Design review of a minibinder against an ABC transporter ATP-binding protein

The target was an ABC transporter ATP-binding protein from Nitrososphaerota, possibly a single domain of it.

Target sequence: MDIPKVHYIVLLGFLEILDDLGGKSDVAGIASKQGLELDDLLPILESGEMLDLIQVTAGDVSITEQGHLFIVASPKVQKKMLRDIVINLDTFKKLVDLIKRSEKGRISKDEVLEFVSNQDVATQSPDGDSSNEFDWIVEWGRQALILNYDANEESISIRQR

Starting binder: MEIDEELFKIMQKMVEEIIEEGKFDKMADIIDFMEENAPDSNLLKFFLRALMVAIIKLERKKR

Folding the sequences together gives this model.
């Protein structure tokens, strides 16, 4: 299941740090310089690779060509690029199809959690708590301008272009 | 400028409240607020780097 499990603002901050270092640097060196642990960076690295914004090789991290175009883009262009990246993740493709097939063009949190449960039972959290996946879907869906979220109903719908 | 420090403190407080309350849907609003209020791109980049570290440390405390 392809969902970035890092806050977008954290990933974006990491990309700016890496660009400032020349676009390629040692992961342990970045952690040390920022006063962070290596484990603090792991969700950033996993999500950055998932989105094809960075590449990690043998303890080094580098910005991809797409990643560089992303960080130098204007805010408006950057939002469009993010939408194109996220909507093409397998999880978001399937989720958008599910919403489109729904009777009202809107699905509840419970329906999202059922969807998540059906994607890959073998990779579910040992905690048995899939509510974190809902929170990540809402955050990234809103950030990428794919989804609307109604906090009162705890439901999602597709954001119109 | 001194307003830059006030703007950062506002954003940091917004982030802290969002994380403490678990309102991840509100995280998208931080970027919009920053883009609407930051006077130039260099300041925007500084905020992004500083907020990254602040968020990571705040979430480490919650674990």
């Amino acid at each position: 299941m392809d969902i970035p499990k890092v806050h977008y603002i954290v990933l974006l901050g990491f990309l700016e740090i890496l660009d400032d270092l020349g676009g390629k640097s040692d992961v342990a060196g970045i952690a040390s310089k920022q006063g962070l642990e290596l484990d603090d960076l792991l969700p950033i690295l996993e999500s950055g690779e998932m989105l094809d914004l960075i590449q990690v090789t043998a303890g080094d991290v580098s910005i991809t060509e797409q990643g560089h175009l992303f960080i130098v883009a204007s805010p408006k262009v950057q939002k469009k690029m993010l939408r194109d990246i996220v909507i093409n993740l397998d999880t978001f493709k399937k989720l958008v199809d599910l919403i489109k097939r729904s009777e009202k063009g809107r699905i509840s949190k419970d329906e999202v959690l059922e969807f998540v449960s059906n994607q890959d039972v073998a990779t579910q959290s040992p905690d048995g708590d899939s509510s974190n996946e809902f929170d990540w879907i809402v955050e990234w869906g809103r950030q990428a301008l794919i989804l609307n979220y109604d906090a009162n109903e705890e439901s999602i719908s597709i954001r119109q272009r | 400028m001194e307003i830059d420090e006030e703007l950062f403190k506002i954003m940091q407080k917004m982030v802290e409240e969002i994380i403490e309350e678990g309102k991840f849907d509100k995280m998208a609003d931080i970027i919009d607020f920053m883009e609407e209020n930051a006077p130039d791109s260099n300041l925007l980049k500084f905020f992004l780097r500083a907020l990254m570290v602040a968020i990571i440390k705040l979430e480490r405390k919650k674990r």

Every structure and binding outcome described here came from computation, not from experiment.

Round 1 swapped F24→G, R49→K and M52→A in the starting binder, the first baseline. F24 had touched target H7, D135 and W136, R49 target E16 and I17, and M52 target V10, G13, F14 and I17. Together the swaps were predicted to be harmless, but were not kept. G24 lost the ring's contacts and A52 retained only target V10 and G13, while K49 formed a salt bridge with target D20, perhaps offsetting those losses.

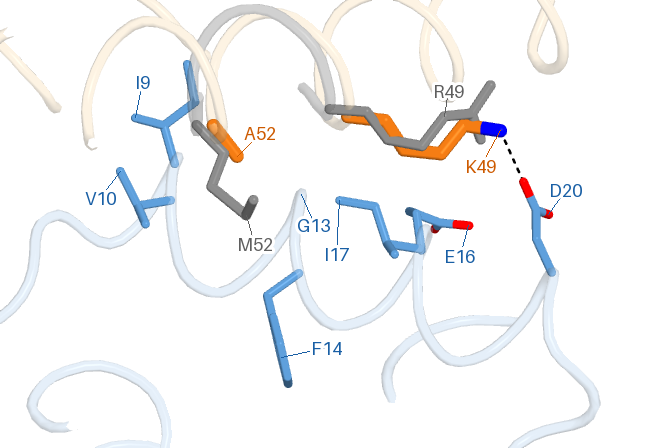
M52→A and R49→K near target V10, G13 and D20, with old side chains gray, new ones orange and target residues blue. Each close-up shows one of several predicted models, with close polar atoms joined by dashes; the text counts only contacts that most of the models share.

Round 2 combined A28→M, R49→K and K57→I. A28 had rested against target R142 and Q143, R49 against target E16 and I17, and K57 had grazed target G35 and L36. The design scored far below the baseline. K49 again reached target D20, but M28 traded target R142 for I9, and binder D25 lost target R142 and Y149. The bulkier methionine may have displaced the binder's second helix.

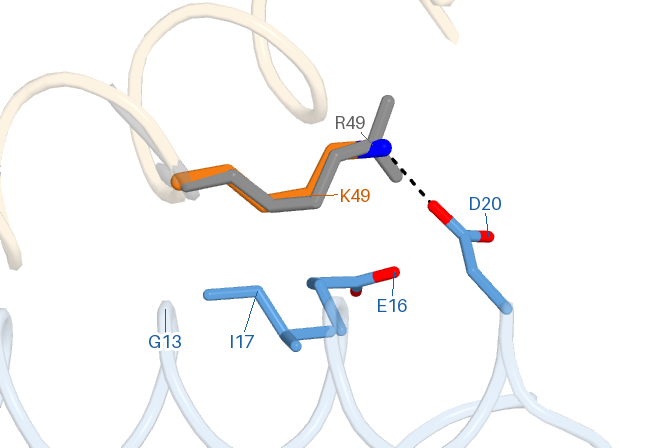
R49→K beside target G13, E16, I17 and D20.

Round 3 tried F24→M, M52→Y and I56→Y. F24 had lain against target H7, D135 and W136, M52 around target G13, and I56 against target V10, L36 and D40. A much weaker binder was expected. The complex could not be modelled reliably, so contacts offered no explanation.

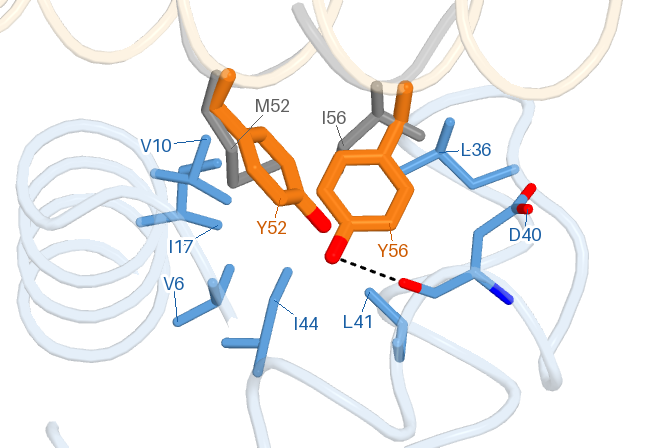
M52→Y and I56→Y with target V10, I17, L36 and D40.

Round 4 paired L48→H with R49→K in the third helix, where leucine had touched target L12 and arginine target E16 and I17. The pair was predicted to strengthen binding and entered the baseline. H48 kept target L12 and hydrogen-bonded to target E16, while K49 added target G13 and the D20 salt bridge. Both plausibly suited this acidic patch, though neither was tested alone.

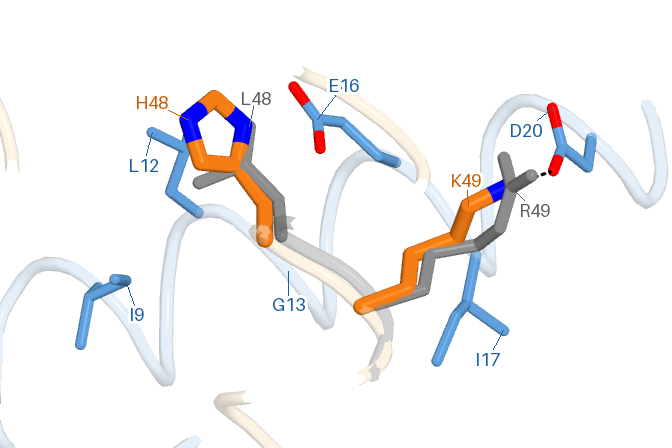
L48→H and R49→K facing target L12, E16 and D20.

Round 5 made D29→N, K49→E and E59→Q. D29 had formed a salt bridge with target R142, K49 another with target D20, and E59 a hydrogen bond to target H7. The set was predicted to be very harmful. N29 and Q59 hydrogen-bonded to the same partners, but E49 put negative charge beside target E16 and D20. That repulsion and the lost salt bridges were the likely causes.

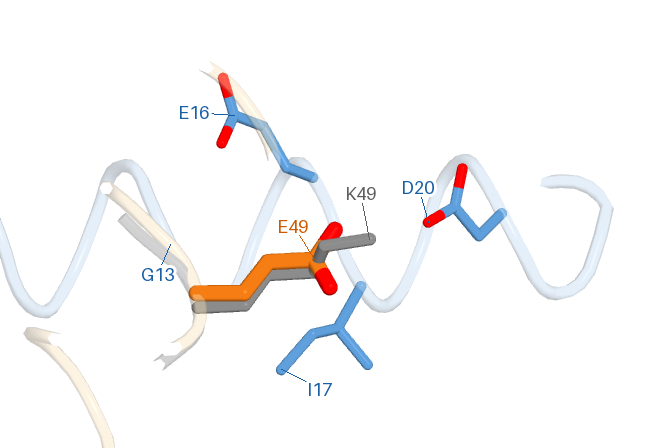
K49→E next to target E16, I17 and D20.

Round 6 introduced D25→V and R60→Q. D25 had touched target V138 and Y149 and made a backbone hydrogen bond to target R142, while R60 had paired with target D40. The result scored far below the baseline. V25 kept the backbone bond and Q60 hydrogen-bonded to target D40, but binder F24 lost target W136 and binder M27 lost target H7. Either a shifted second helix or the missing salt bridge could have been responsible.

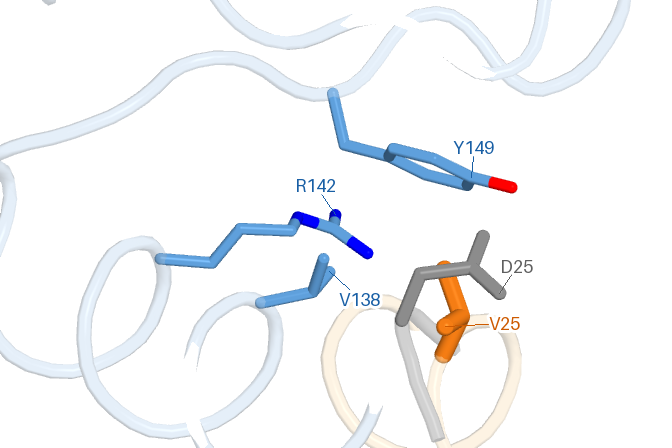
D25→V with target V138, R142 and Y149.

Round 7 tested D25→I, S41→G and M52→A. D25 had met target V138, R142 and Y149, S41 had no regular partner, and M52 had covered the patch around target G13. These swaps were predicted to weaken binding greatly. I25 lacked the bond to target R142, A52 lost target F14 and I17, and binder F24 and M27 shed contacts. Since A52 had been tolerated in round 1, albeit with different companions, position 25 was the likelier cause.

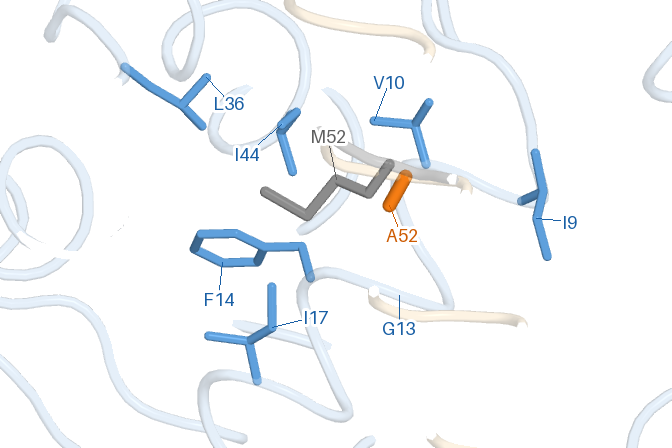
M52→A opposite target V10, G13, F14 and I17.

Round 8 brought H48→F, K49→H and M52→Y. H48 had bonded to target E16, K49 to target D20, and M52 had lain over target G13 and its neighbors. The variant was expected to be a far weaker binder. Y52 spread to target Q34, L36 and I44, but both polar links disappeared. Extra packing apparently could not replace them, or the tyrosine crowded the site.

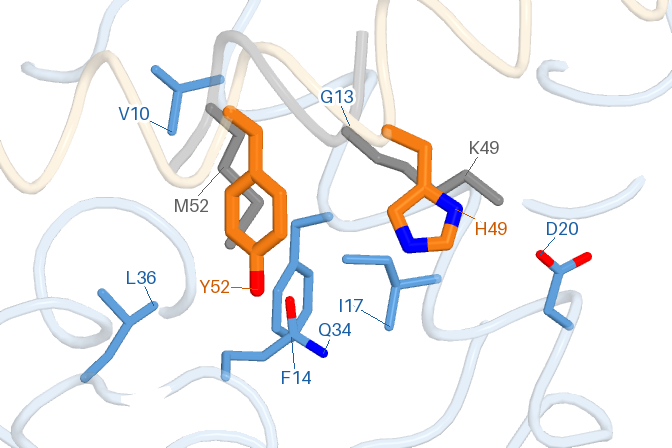
M52→Y and K49→H among target F14, I17, D20, Q34 and L36.

Round 9 swapped D32→E, M52→F and R60→G. D32 and R60 had formed salt bridges with target K79 and D40, respectively, and M52 had touched target V10, G13, F14 and I17. It scored far below the baseline. F52 additionally reached target L36, L41 and I44, but both bridges were gone. Those losses, the ring's bulk or glycine's tendency to loosen a helix might each have contributed.

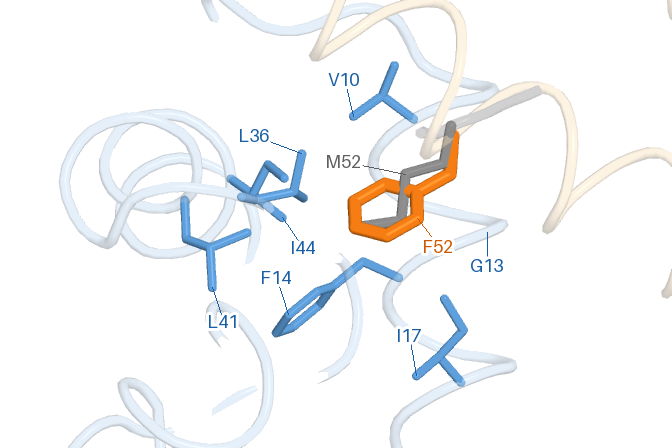
M52→F among target F14, I17, L36, L41 and I44.

Round 10 combined M1→S, I30→V and I31→Q. M1 had no regular partner, I30 had brushed target I9, and I31 had leaned on target Y8 and I9. The combination was predicted to be helpful, and all three swaps were carried forward. V30 settled against target I9, Q31 added target Q143, and binder M27 gained a backbone hydrogen bond to that same glutamine. Closer seating of the second helix may have outweighed the loss of the salt bridges from binder D32 and E35 to target K79.

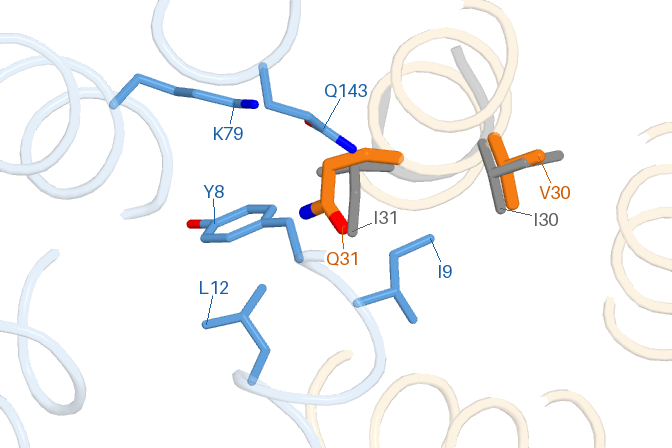
I30→V and I31→Q near target Y8, I9, K79 and Q143.

Round 11 tried D29→E and R60→Q, replacing the salt-bridge partners of target R142 and D40. The design scored about level with the baseline, which stayed in place. E29 preserved its bridge, Q60 hydrogen-bonded to target D40, and binder K57 bonded to the backbone of target G35. A charge at position 60 thus seemed dispensable, pointing to D25→V as the problem in round 6.

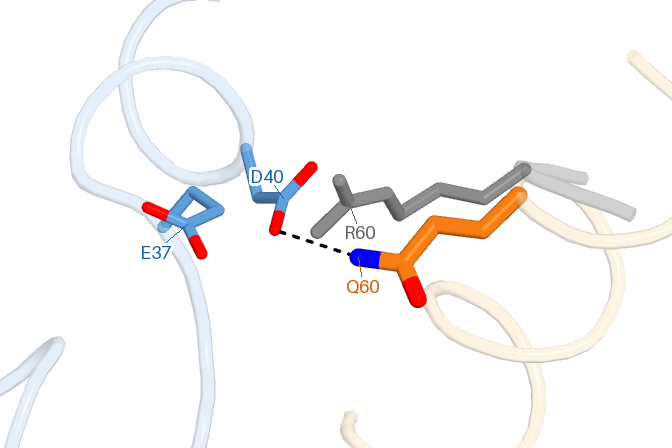
R60→Q beside target E37 and D40.

Round 12 paired D25→Q with Q31→K. D25 had engaged target R142 and Y149, and Q31 target Y8, I9 and Q143. The pair was predicted to weaken binding sharply. Q25 made no lasting contact, binder M27 lost target H7 and E139, and K31 sat near the positive target K79. Both the lost anchor and charge repulsion probably mattered.

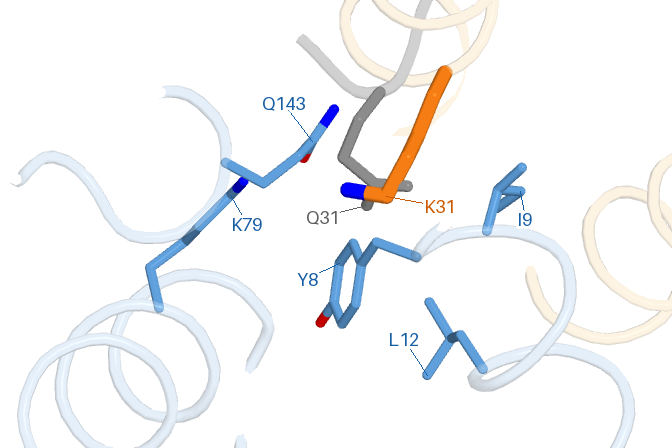
Q31→K with target Y8, I9, K79 and Q143.

Round 13 made E6→K, D25→I and M52→A. E6 had no regular partner, D25 had met target R142 and Y149, and M52 the patch around target G13. A much weaker binder was expected. A52 gave up target F14 and I17, and binder M27 lost its bond to target Q143. This time I25 kept the aspartate's contacts, so those alone did not explain the apparent preference for aspartate.

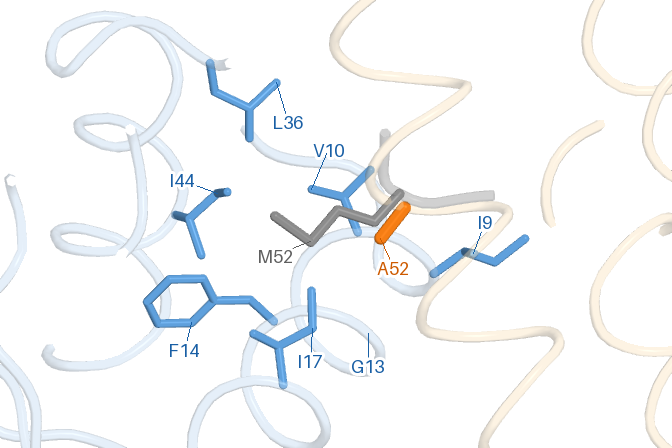
M52→A against target V10, G13, F14 and I17.

Round 14 tested V30→F, I56→Y and R60→K. V30 had touched target I9, I56 target V10, L36 and D40, and R60 had bridged to target D40. The set was predicted to be harmful. Y56 hydrogen-bonded to target D40 but left V10, K60 switched to target E37, and binder I55 lost target I9. The larger rings may have disturbed the hydrophobic fit.

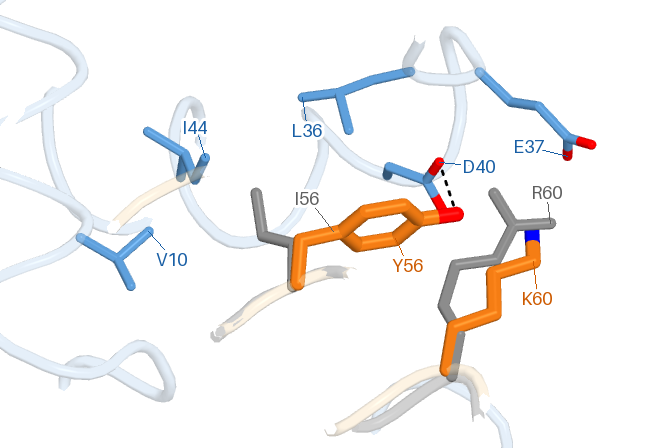
I56→Y and R60→K near target V10, L36, E37 and D40.

Round 15 introduced K49→W and I55→R. K49 had paired with target D20, and I55 had nestled against target I9 and V10. The variant scored far below the baseline. No dependable placement emerged, leaving the new contacts unknown, though removing a salt bridge and putting charge against nonpolar residues were both plausible costs.

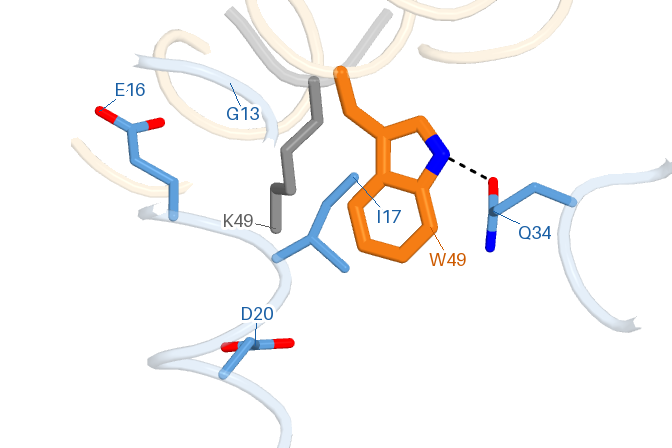
K49→W with target E16, I17, D20 and Q34.

Round 16 swapped D25→P and E35→K. D25 had engaged target R142 and Y149, and E35 had touched target P75. The swaps were predicted to be very harmful. Neither new residue held on to the target, and binder F24 and M27 lost contacts too. Proline may have distorted the second helix, and lysine may have been repelled by target K79.

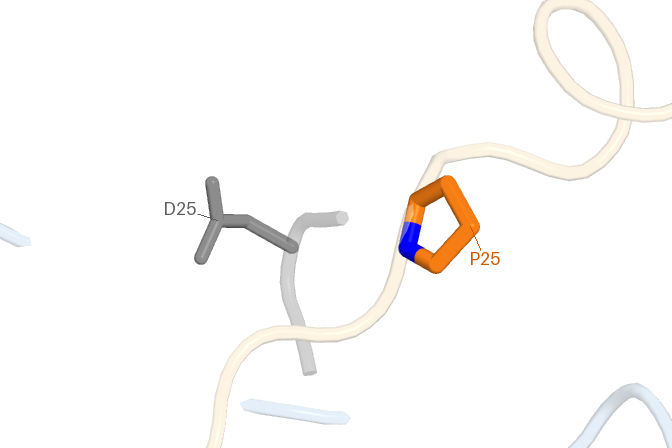
D25→P, with the old binder overlaid on the new pose and no target residue near enough to draw.

The best design came from round 10. It carried M1→S, I30→V, I31→Q, L48→H and R49→K, was modelled with confidence, and was expected to be a much stronger binder than the start.

Final binder: SEIDEELFKIMQKMVEEIIEEGKFDKMADVQDFMEENAPDSNLLKFFHKALMVAIIKLERKKR

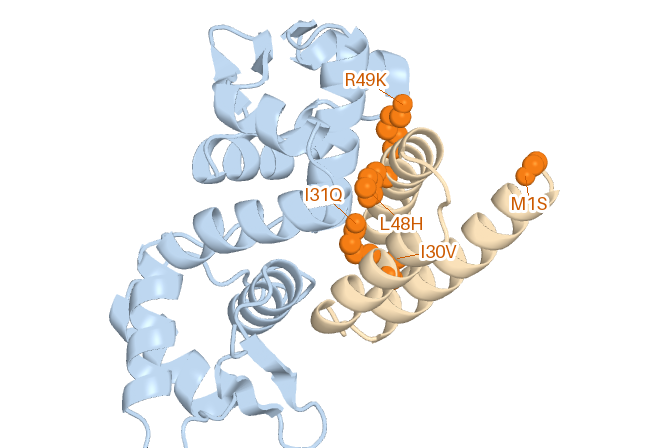
The final complex, with the target pale blue, the binder pale orange and side chains changed from the start as orange spheres.

The predictions favored an interface carried by two binder helices. On the second helix, they favored aspartate at 25 beside target R142 and Y149, alanine at 28, an acid at 29 for target R142, and valine and glutamine at 30 and 31 against target Y8, I9 and Q143. On the third, they favored histidine at 48 and lysine at 49 for target E16 and D20, flexible methionine at 52 over target G13, and isoleucines at 55 and 56 against target I9, V10 and L36. Either arginine or glutamine at 60 served target D40.

The predictions argued against replacing binder D25, placing aromatic rings at 52 or 56, and setting like charges together at 31 or 49. Every design with one of these features scored below its baseline, although each also carried other swaps.